# Reshaping a minibinder against mycobacterial oxoglutarate dehydrogenase

The starting design is a 69-residue minibinder that lays two helices against part of oxoglutarate dehydrogenase (succinyl-transferring) from Mycobacterium. All structures and binding effects here are computed rather than measured, and they may be mistaken.

Target: MSEIKDFTEIKFRSVLEEPTYEDGIGDRSKVRRVLLTSGKLYYELAARKAKDHRDDIAIVRIEQLAPLPRRRLRETLDRYPSVDQYFWVQEEPANQGAWPRFGLELPELLPDKLTGLKRISRRAMSAPSSGSSKVHAVEQQEIIDLAFG

Starting design: QSELYRDIVNVFISNINRYIRAIARTRRRIYIASRRRDYAARERYAYRLEDFIEILAALLREFYEFLHQ

The two are predicted to dock like this:
């Protein structure tokens, strides 16, 4: 019991910023939009940010999903003084993945920042029964386009 | 599609290089703090160094998994 708590309390990586802000080179004051995500979707978002040169959009990974890291998340988001848009971005449809839980919990954790939190995801009925890789790729592109649109 | 794959590889490589440079800078700051006998700064930089090394290790593991999926 206490051993698990100790590991959780020591983890500084429960919320990760992009390297450009971690190394002090990137300018957080230019950021107007934060994309909250988890897992490997980060890399597709980061690739699009780099391609489009979007210094006004920051990507924040949440690595610890249960319990949500309230302190680390507040400390991280407080570092971006000019943000007026927050999105949760996931590959899963709206009724799956983290959104059914996070859409309720994140605004309660950080009401001053995340009351306006919005979702970007696949639609609940967007997947074809055939499992077409072409449709999957189009849907993935639509998620990325919405995040950066 | 292969363009997206290449763009993601470039993100991995860029992130890896940034953390390698951050590690090098932090090691220099530890060296300087040691020469100045600034133990508080040395301790803060030591924690920062451990953090960067752990992030880089996780990033390399994720890159390996990406390349072999």

On the binder's first helix, I8, V11 and F12 cover a target helix around Y43, A46 and A47, while N15, R18 and Y19 gather around target P19. On its second helix, I55 meets target L16, L59 and E62 meet target Y43, and E62 and E65 form salt bridges with target R61 and K40, respectively.

Each design below makes substitutions in the binder and is compared with the reference, the best design up to that point.

## E62D

Q: For binding to the target, is the E62D design an upgrade or a downgrade?

A: A predicted downgrade. Aspartate keeps the charge, the hydrogen bond to target Y43 and the bridge to target R61, and adds contact with target K40. Binder I8 loses touch with target Y43, perhaps as the binder accommodates the shorter side chain, but the contacts offer no clear explanation.

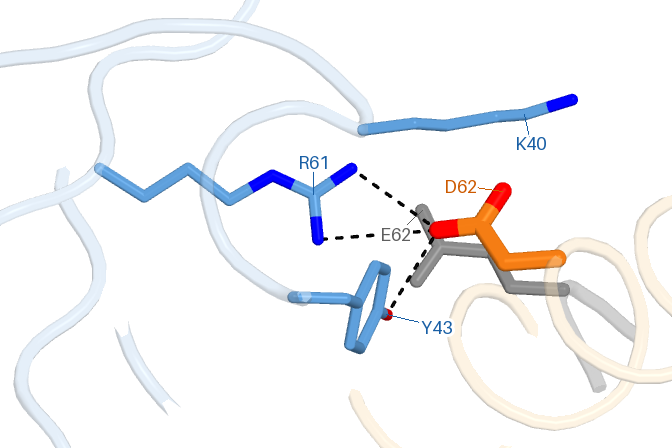
E62D beside target K40, Y43 and R61, with the old side chain gray, the new one orange and target residues blue. Dashes in these pictures mark polar contacts in a single prediction; some don't hold up in repeat predictions, and the text doesn't count them.

## D7N, F52Y and E62G

Q: Is D7N with F52Y and E62G positive, negative or null for affinity?

A: Strongly negative, the prediction says. No reliable binding arrangement emerges. Binder D7 and F52 only graze the target in the reference, whereas glycine at 62 removes the side chain that engages target Y43 and R61. That loss is a plausible cause, though it is not isolated.

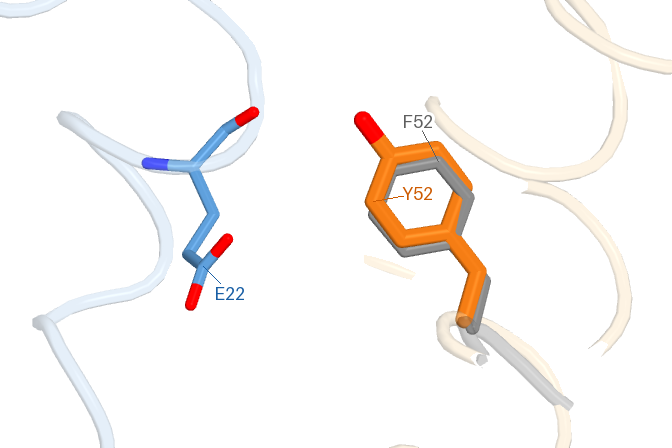
F52Y near target E22, with the variant laid onto the reference pose.

## I8A, F12S and A58F

Q: Is complex formation favoured or disfavoured by I8A, F12S and A58F?

A: Heavily disfavoured, as modelled. The binder cannot be placed with confidence. Alanine and serine strip away much of the hydrophobic cover that binder I8 and F12 give target Y43, while phenylalanine adds bulk where A58 has no consistent partner. Any of these could contribute.

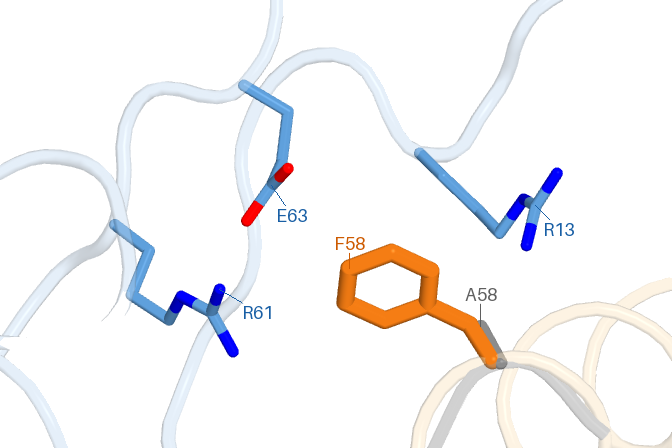
A58F near target R13, R61 and E63, with the variant overlaid on the reference pose.

## F12L

Q: Relative to the reference, does F12L give a tighter or a looser binder?

A: Far looser, by prediction. This substitution alone leaves the binder without a dependable pose. Leucine is still hydrophobic, but it is smaller and lacks a flat ring, so it probably fits target Y43 less well than phenylalanine does.

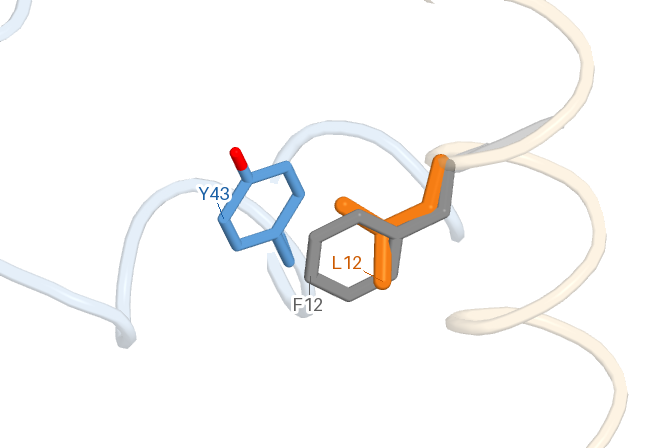
F12L next to target Y43.

## V11W

Q: Is the V11W design an upgrade or a downgrade?

A: A computed downgrade. Binder V11 nestles against target A46 and A47. Tryptophan keeps A46 and spreads onto target P19, Y42 and Y43, but the binder shifts. New hydrogen bonds form from binder Y19 to the target backbone, while binder R48 loses its bridge to target E22. The site seems better suited to a compact side chain.

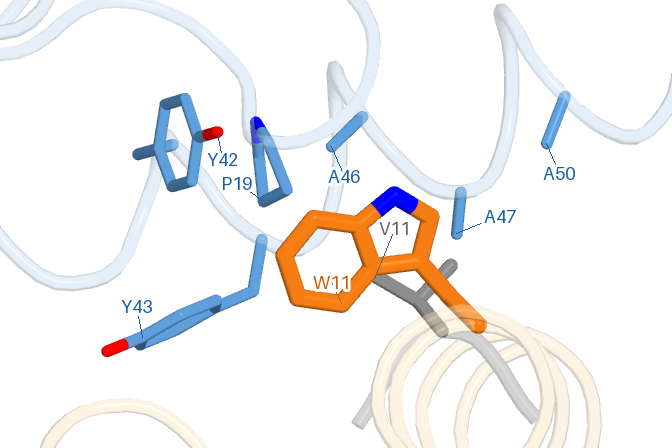
V11W among target P19, Y42, Y43, A46, A47 and A50.

## F12W, E54W and L59F

Q: How do F12W, E54W and L59F rate for affinity: positive, negative or null?

A: Negative, most likely, going by the prediction. Binder W12 still meets target Y43 and W54 still meets target R13, so the larger rings find no new partners. F59 only brushes target Y43, which L59 rests against, and binder E62 also loses its packing there. The extra bulk may fit poorly around that tyrosine.

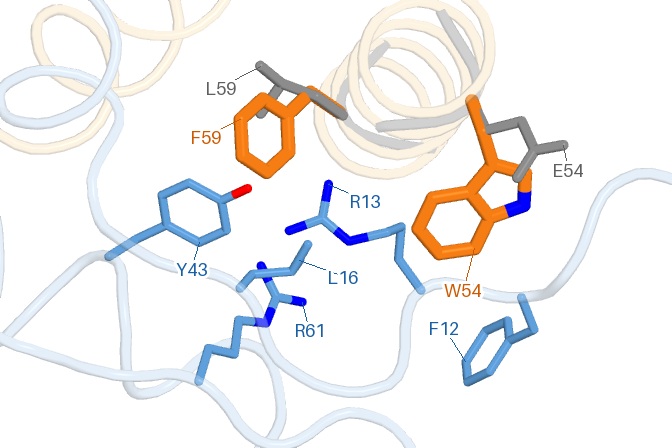
E54W and L59F near target F12, R13, L16, Y43 and R61, with the old binder laid onto the new pose.

## D7N and V11K

Q: Do D7N and V11K favour or disfavour the complex?

A: They strongly disfavour it in the model. No convincing pose remains. Binder D7 has only glancing contact with target A47 and K51, while V11K puts a long, charged side chain against target A46 and A47. Alanines offer nothing to balance a charge, making lysine the likelier problem, although the two are not tested apart.

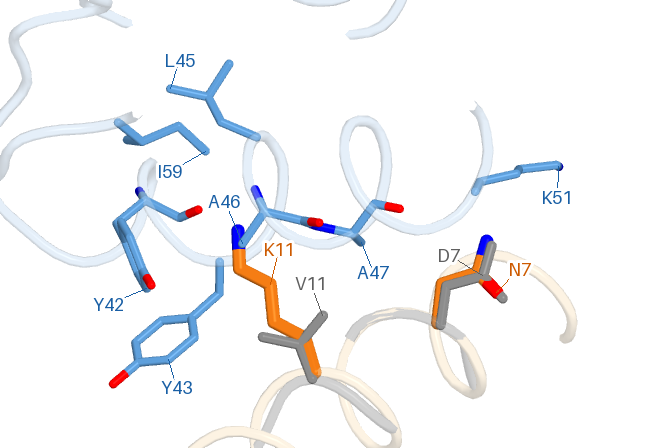
V11K and D7N by target Y42, Y43, L45, A46, A47, K51 and I59, with the variant placed on the reference pose.

## L4N and I55N

Q: With L4N and I55N, is the binder tighter or looser?

A: Neither; predicted affinity roughly matches the reference. Binder position 4 skims target E44 both before and after. Position 55 trades hydrophobic contact with target L16 for a hydrogen bond to target E22. That glutamate also gains a hydrogen bond from binder Y19 but loses its bridge to binder R48, so gains and losses may cancel.

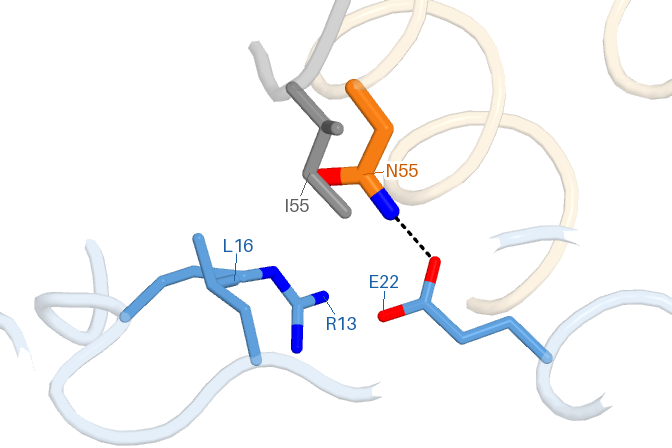
I55N with target R13, L16 and E22.

## R25Y, I55W and E62Q

Q: Do R25Y, I55W and E62Q amount to an upgrade or a downgrade?

A: A large predicted downgrade. The binder's placement becomes uncertain. Glutamine at 62 can hydrogen bond but cannot form the salt bridge with target R61. Tryptophan also adds bulk beside target L16, and tyrosine removes a positive charge near target D23, so the cause cannot be pinned on one substitution.

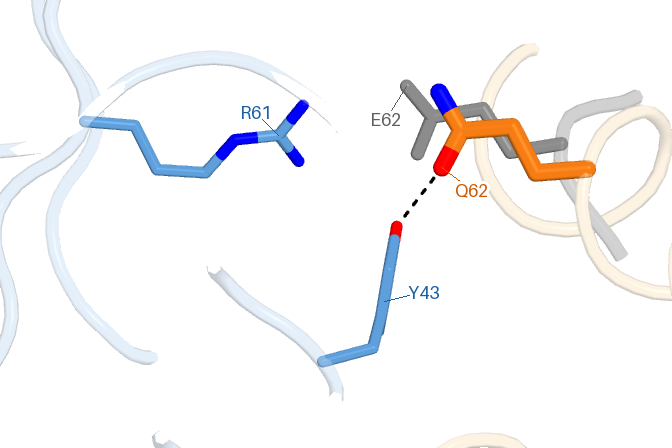
E62Q beside target Y43 and R61.

## R18Q

Q: Is R18Q positive, negative or null for affinity?

A: Positive, according to the prediction. Glutamine stays against target P19 but gives up arginine's contact with target T20 and its bridge to target D23. Meanwhile, binder N15 gains a hydrogen bond to target Y42. The shorter, neutral side chain may let this helix settle more comfortably, outweighing the lost bridge. R18Q is carried into the reference.

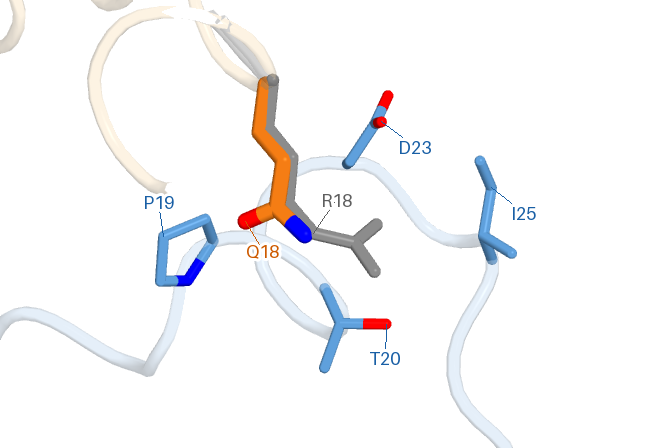
R18Q near target P19, T20, D23 and I25.

## A58I

Q: Is complex formation favoured or disfavoured by A58I?

A: Disfavoured, as computed. Binder A58 has no lasting partner, and isoleucine reaches target R13. Nothing else notably changes, so the contacts do not explain the decline. An added contact is not automatically a gain.

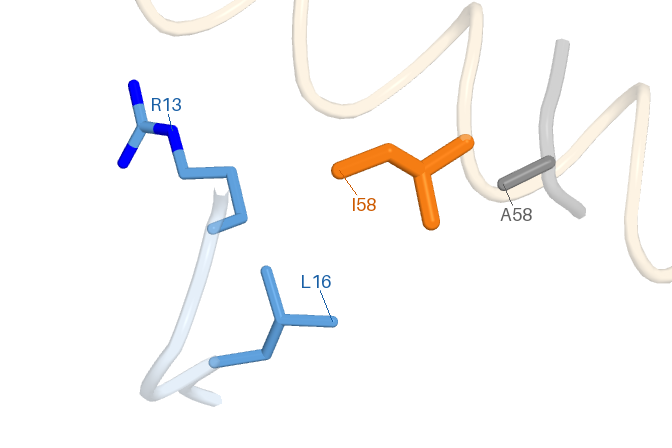
A58I beside target R13 and L16.

## D51E and L59T

Q: Do D51E and L59T make a tighter or a looser binder?

A: A tighter one, by prediction. Binder D51 bridges to target K11 and R13 in the reference, whereas E51 only grazes target F12 and R72. The smaller, more polar T59 retains just light contact with target Y43. These thinner contacts do not account for the gain, and neither substitution can claim it alone. Both join the reference.

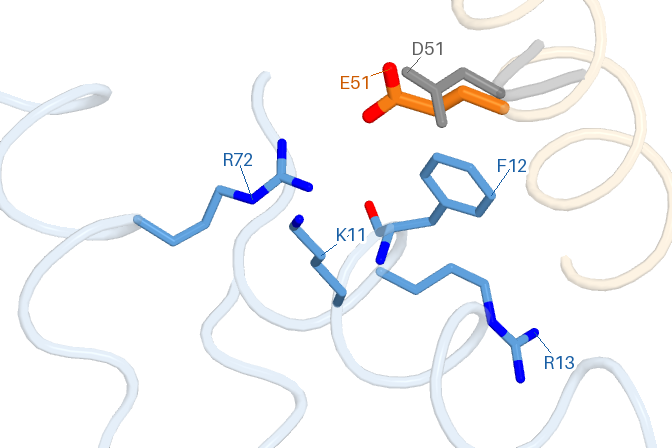
D51E with target K11, F12, R13 and R72.

## F12L and I55G

Q: Is the design with F12L and I55G an upgrade or a downgrade?

A: A modelled downgrade. In this background leucine does stay against target Y43, but glycine abandons target L16. New hydrogen bonds form to target E22, while the one from binder N15 to target Y42 disappears. Trimming both hydrophobic side chains probably weakens the fit.

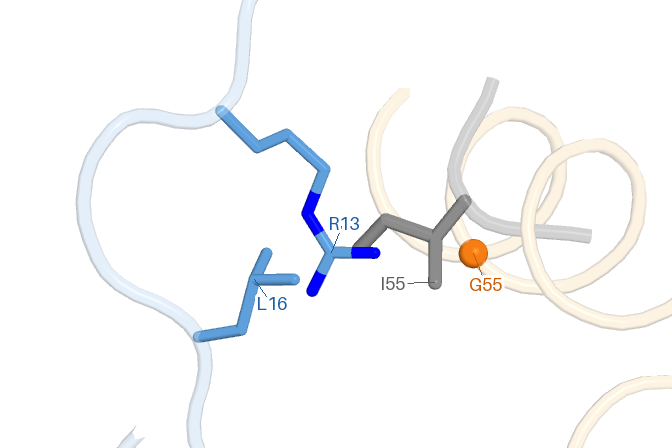
I55G near target R13 and L16.

## I8F

Q: Does I8F rate as positive, negative or null for affinity?

A: Strongly negative, in the prediction. Phenylalanine keeps isoleucine's contact with target Y43 and adds target E44. Elsewhere, binder R48 comes close to target R72, bringing like charges together. The ring may nudge the binder into a less favourable fit, though the contacts hardly explain so large a drop.

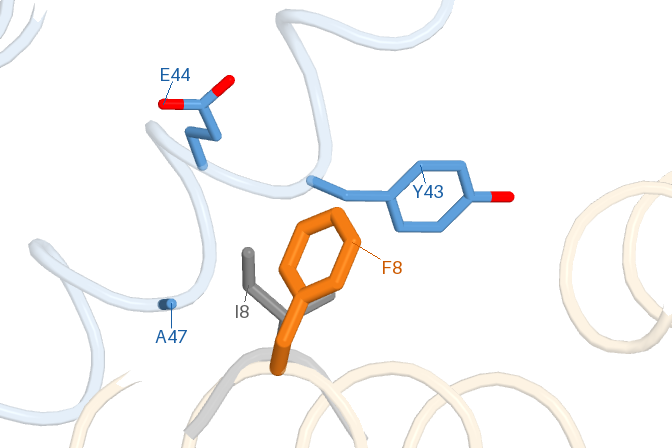
I8F against target Y43, E44 and A47.

## F12L, E62D and E65D

Q: Is the complex favoured or disfavoured by F12L, E62D and E65D?

A: Disfavoured, the model suggests. All three shorter side chains keep their target partners: Y43 for L12; K40, Y43 and R61 for D62; and K40 for D65. As in the previous F12L design, binder N15 loses its hydrogen bond to target Y42. Leucine is a reasonable suspect, but it shares this result with the aspartates.

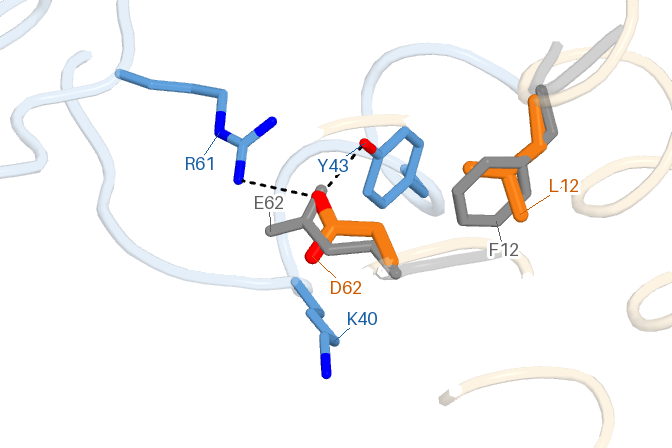
E62D and F12L around target K40, Y43 and R61.

## V11K, N15Y and E51L

Q: Is the design with V11K, N15Y and E51L tighter or looser than the reference?

A: Much looser, as predicted. No trustworthy pose is found. Lysine again brings charge to the patch at target Y43, A46 and A47. Tyrosine replaces the small amide that fits against target P19 and bonds to target Y42, and leucine removes an acid near target R72. Each could play a part.

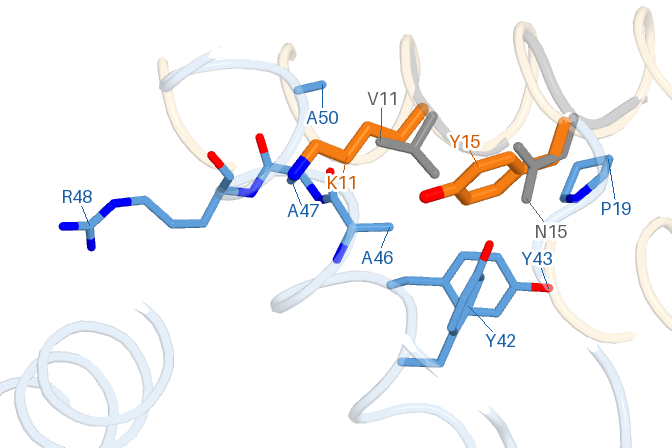
N15Y and V11K by target P19, Y42, Y43, A46, A47, R48 and A50, with the variant laid onto the reference pose.

## D7E, I8E and Q18E

Q: Are D7E, I8E and Q18E together an upgrade or a downgrade?

A: A steep computed downgrade. The binder adopts a different pose. Its E7 and E8 have no regular partners, and E18 leaves target P19 to brush target P100. Added negative charge probably suits this face poorly, since binder position 8 lies near target E44 and position 18 near target D23.

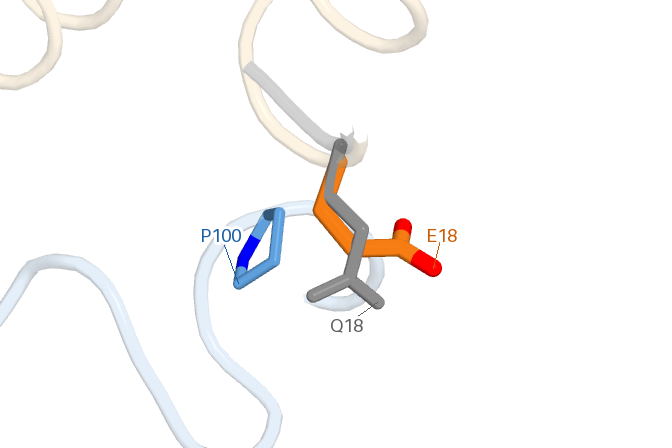
Q18E near target P100, with the old binder overlaid on the new pose.

## I55G, A58I and E62D

Q: Are I55G, A58I and E62D positive, negative or null for affinity?

A: Positive, on the predicted evidence. The binder shifts, and I58 takes over the contact with target L16 that G55 largely gives up. D62 keeps target K40, Y43 and R61. Binder R21 gains a bridge to target D23, Y19 bonds to the backbone of target E17, and Q18 reaches target T20.

A58I and E62D each fared worse alone in earlier references, as did I55G paired with F12L. Removing the side chain at 55 may free target L16 for isoleucine one helical turn along. All three substitutions are kept.

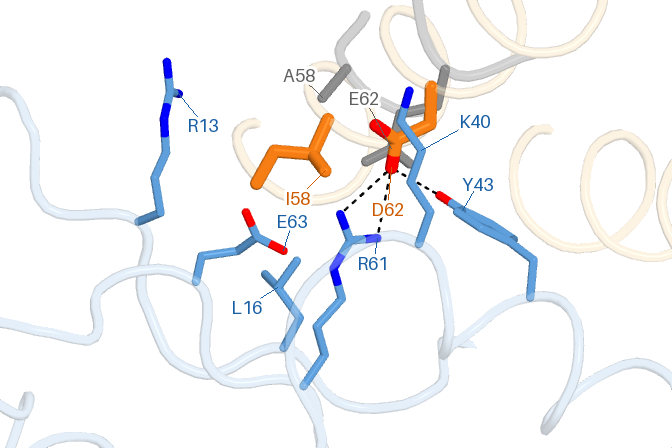
E62D and A58I with target R13, L16, K40, Y43, R61 and E63.

## The resulting design

The best design carries R18Q, D51E, I55G, A58I, L59T and E62D. It is predicted to bind far better than the start, with a confidently modelled interface.

Final sequence: QSELYRDIVNVFISNINQYIRAIARTRRRIYIASRRRDYAARERYAYRLEEFIEGLAITLRDFYEFLHQ

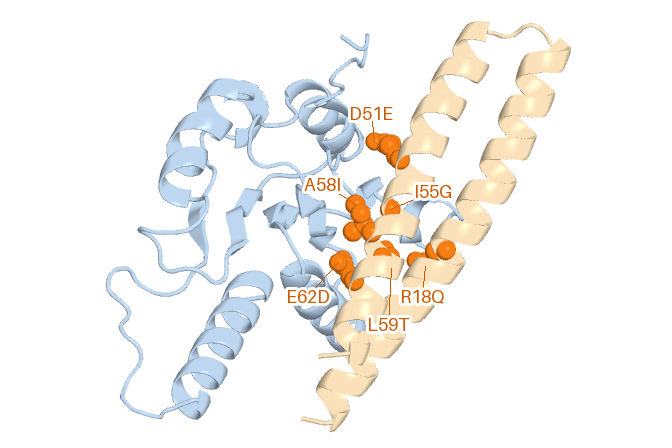
The whole final complex, with the target pale blue, the binder pale orange and side chains that differ from the start as orange spheres.

## What this target wants

The predictions favour a closely fitted hydrophobic patch against the target helix bearing Y43: compact valine at binder 11 and phenylalanine at 12. Isoleucine also fares best at binder 8, although it is not among the final design's main contacts. Around target P19, they favour the neutral amides of binder N15 and Q18, with N15 bonding to target Y42.

On the second helix, they favour acids at binder 62 and 65, facing target R61 and K40, with 62 also bonding to target Y43. The best length at 62 depends on context. Target L16 can be covered by isoleucine at binder 55 or, in the best design, at 58 with glycine at 55. Further salt bridges link binder E3 to target K51, R21 and R25 to target D23, R48 to target E17 and E22, and E51 to target R79.

The predictions argue against large rings at binder 8 or 11 and leucine at 12. With less certainty, because these appear only in combinations, they also argue against charge at 8 or 11 and against losing the acid at 62.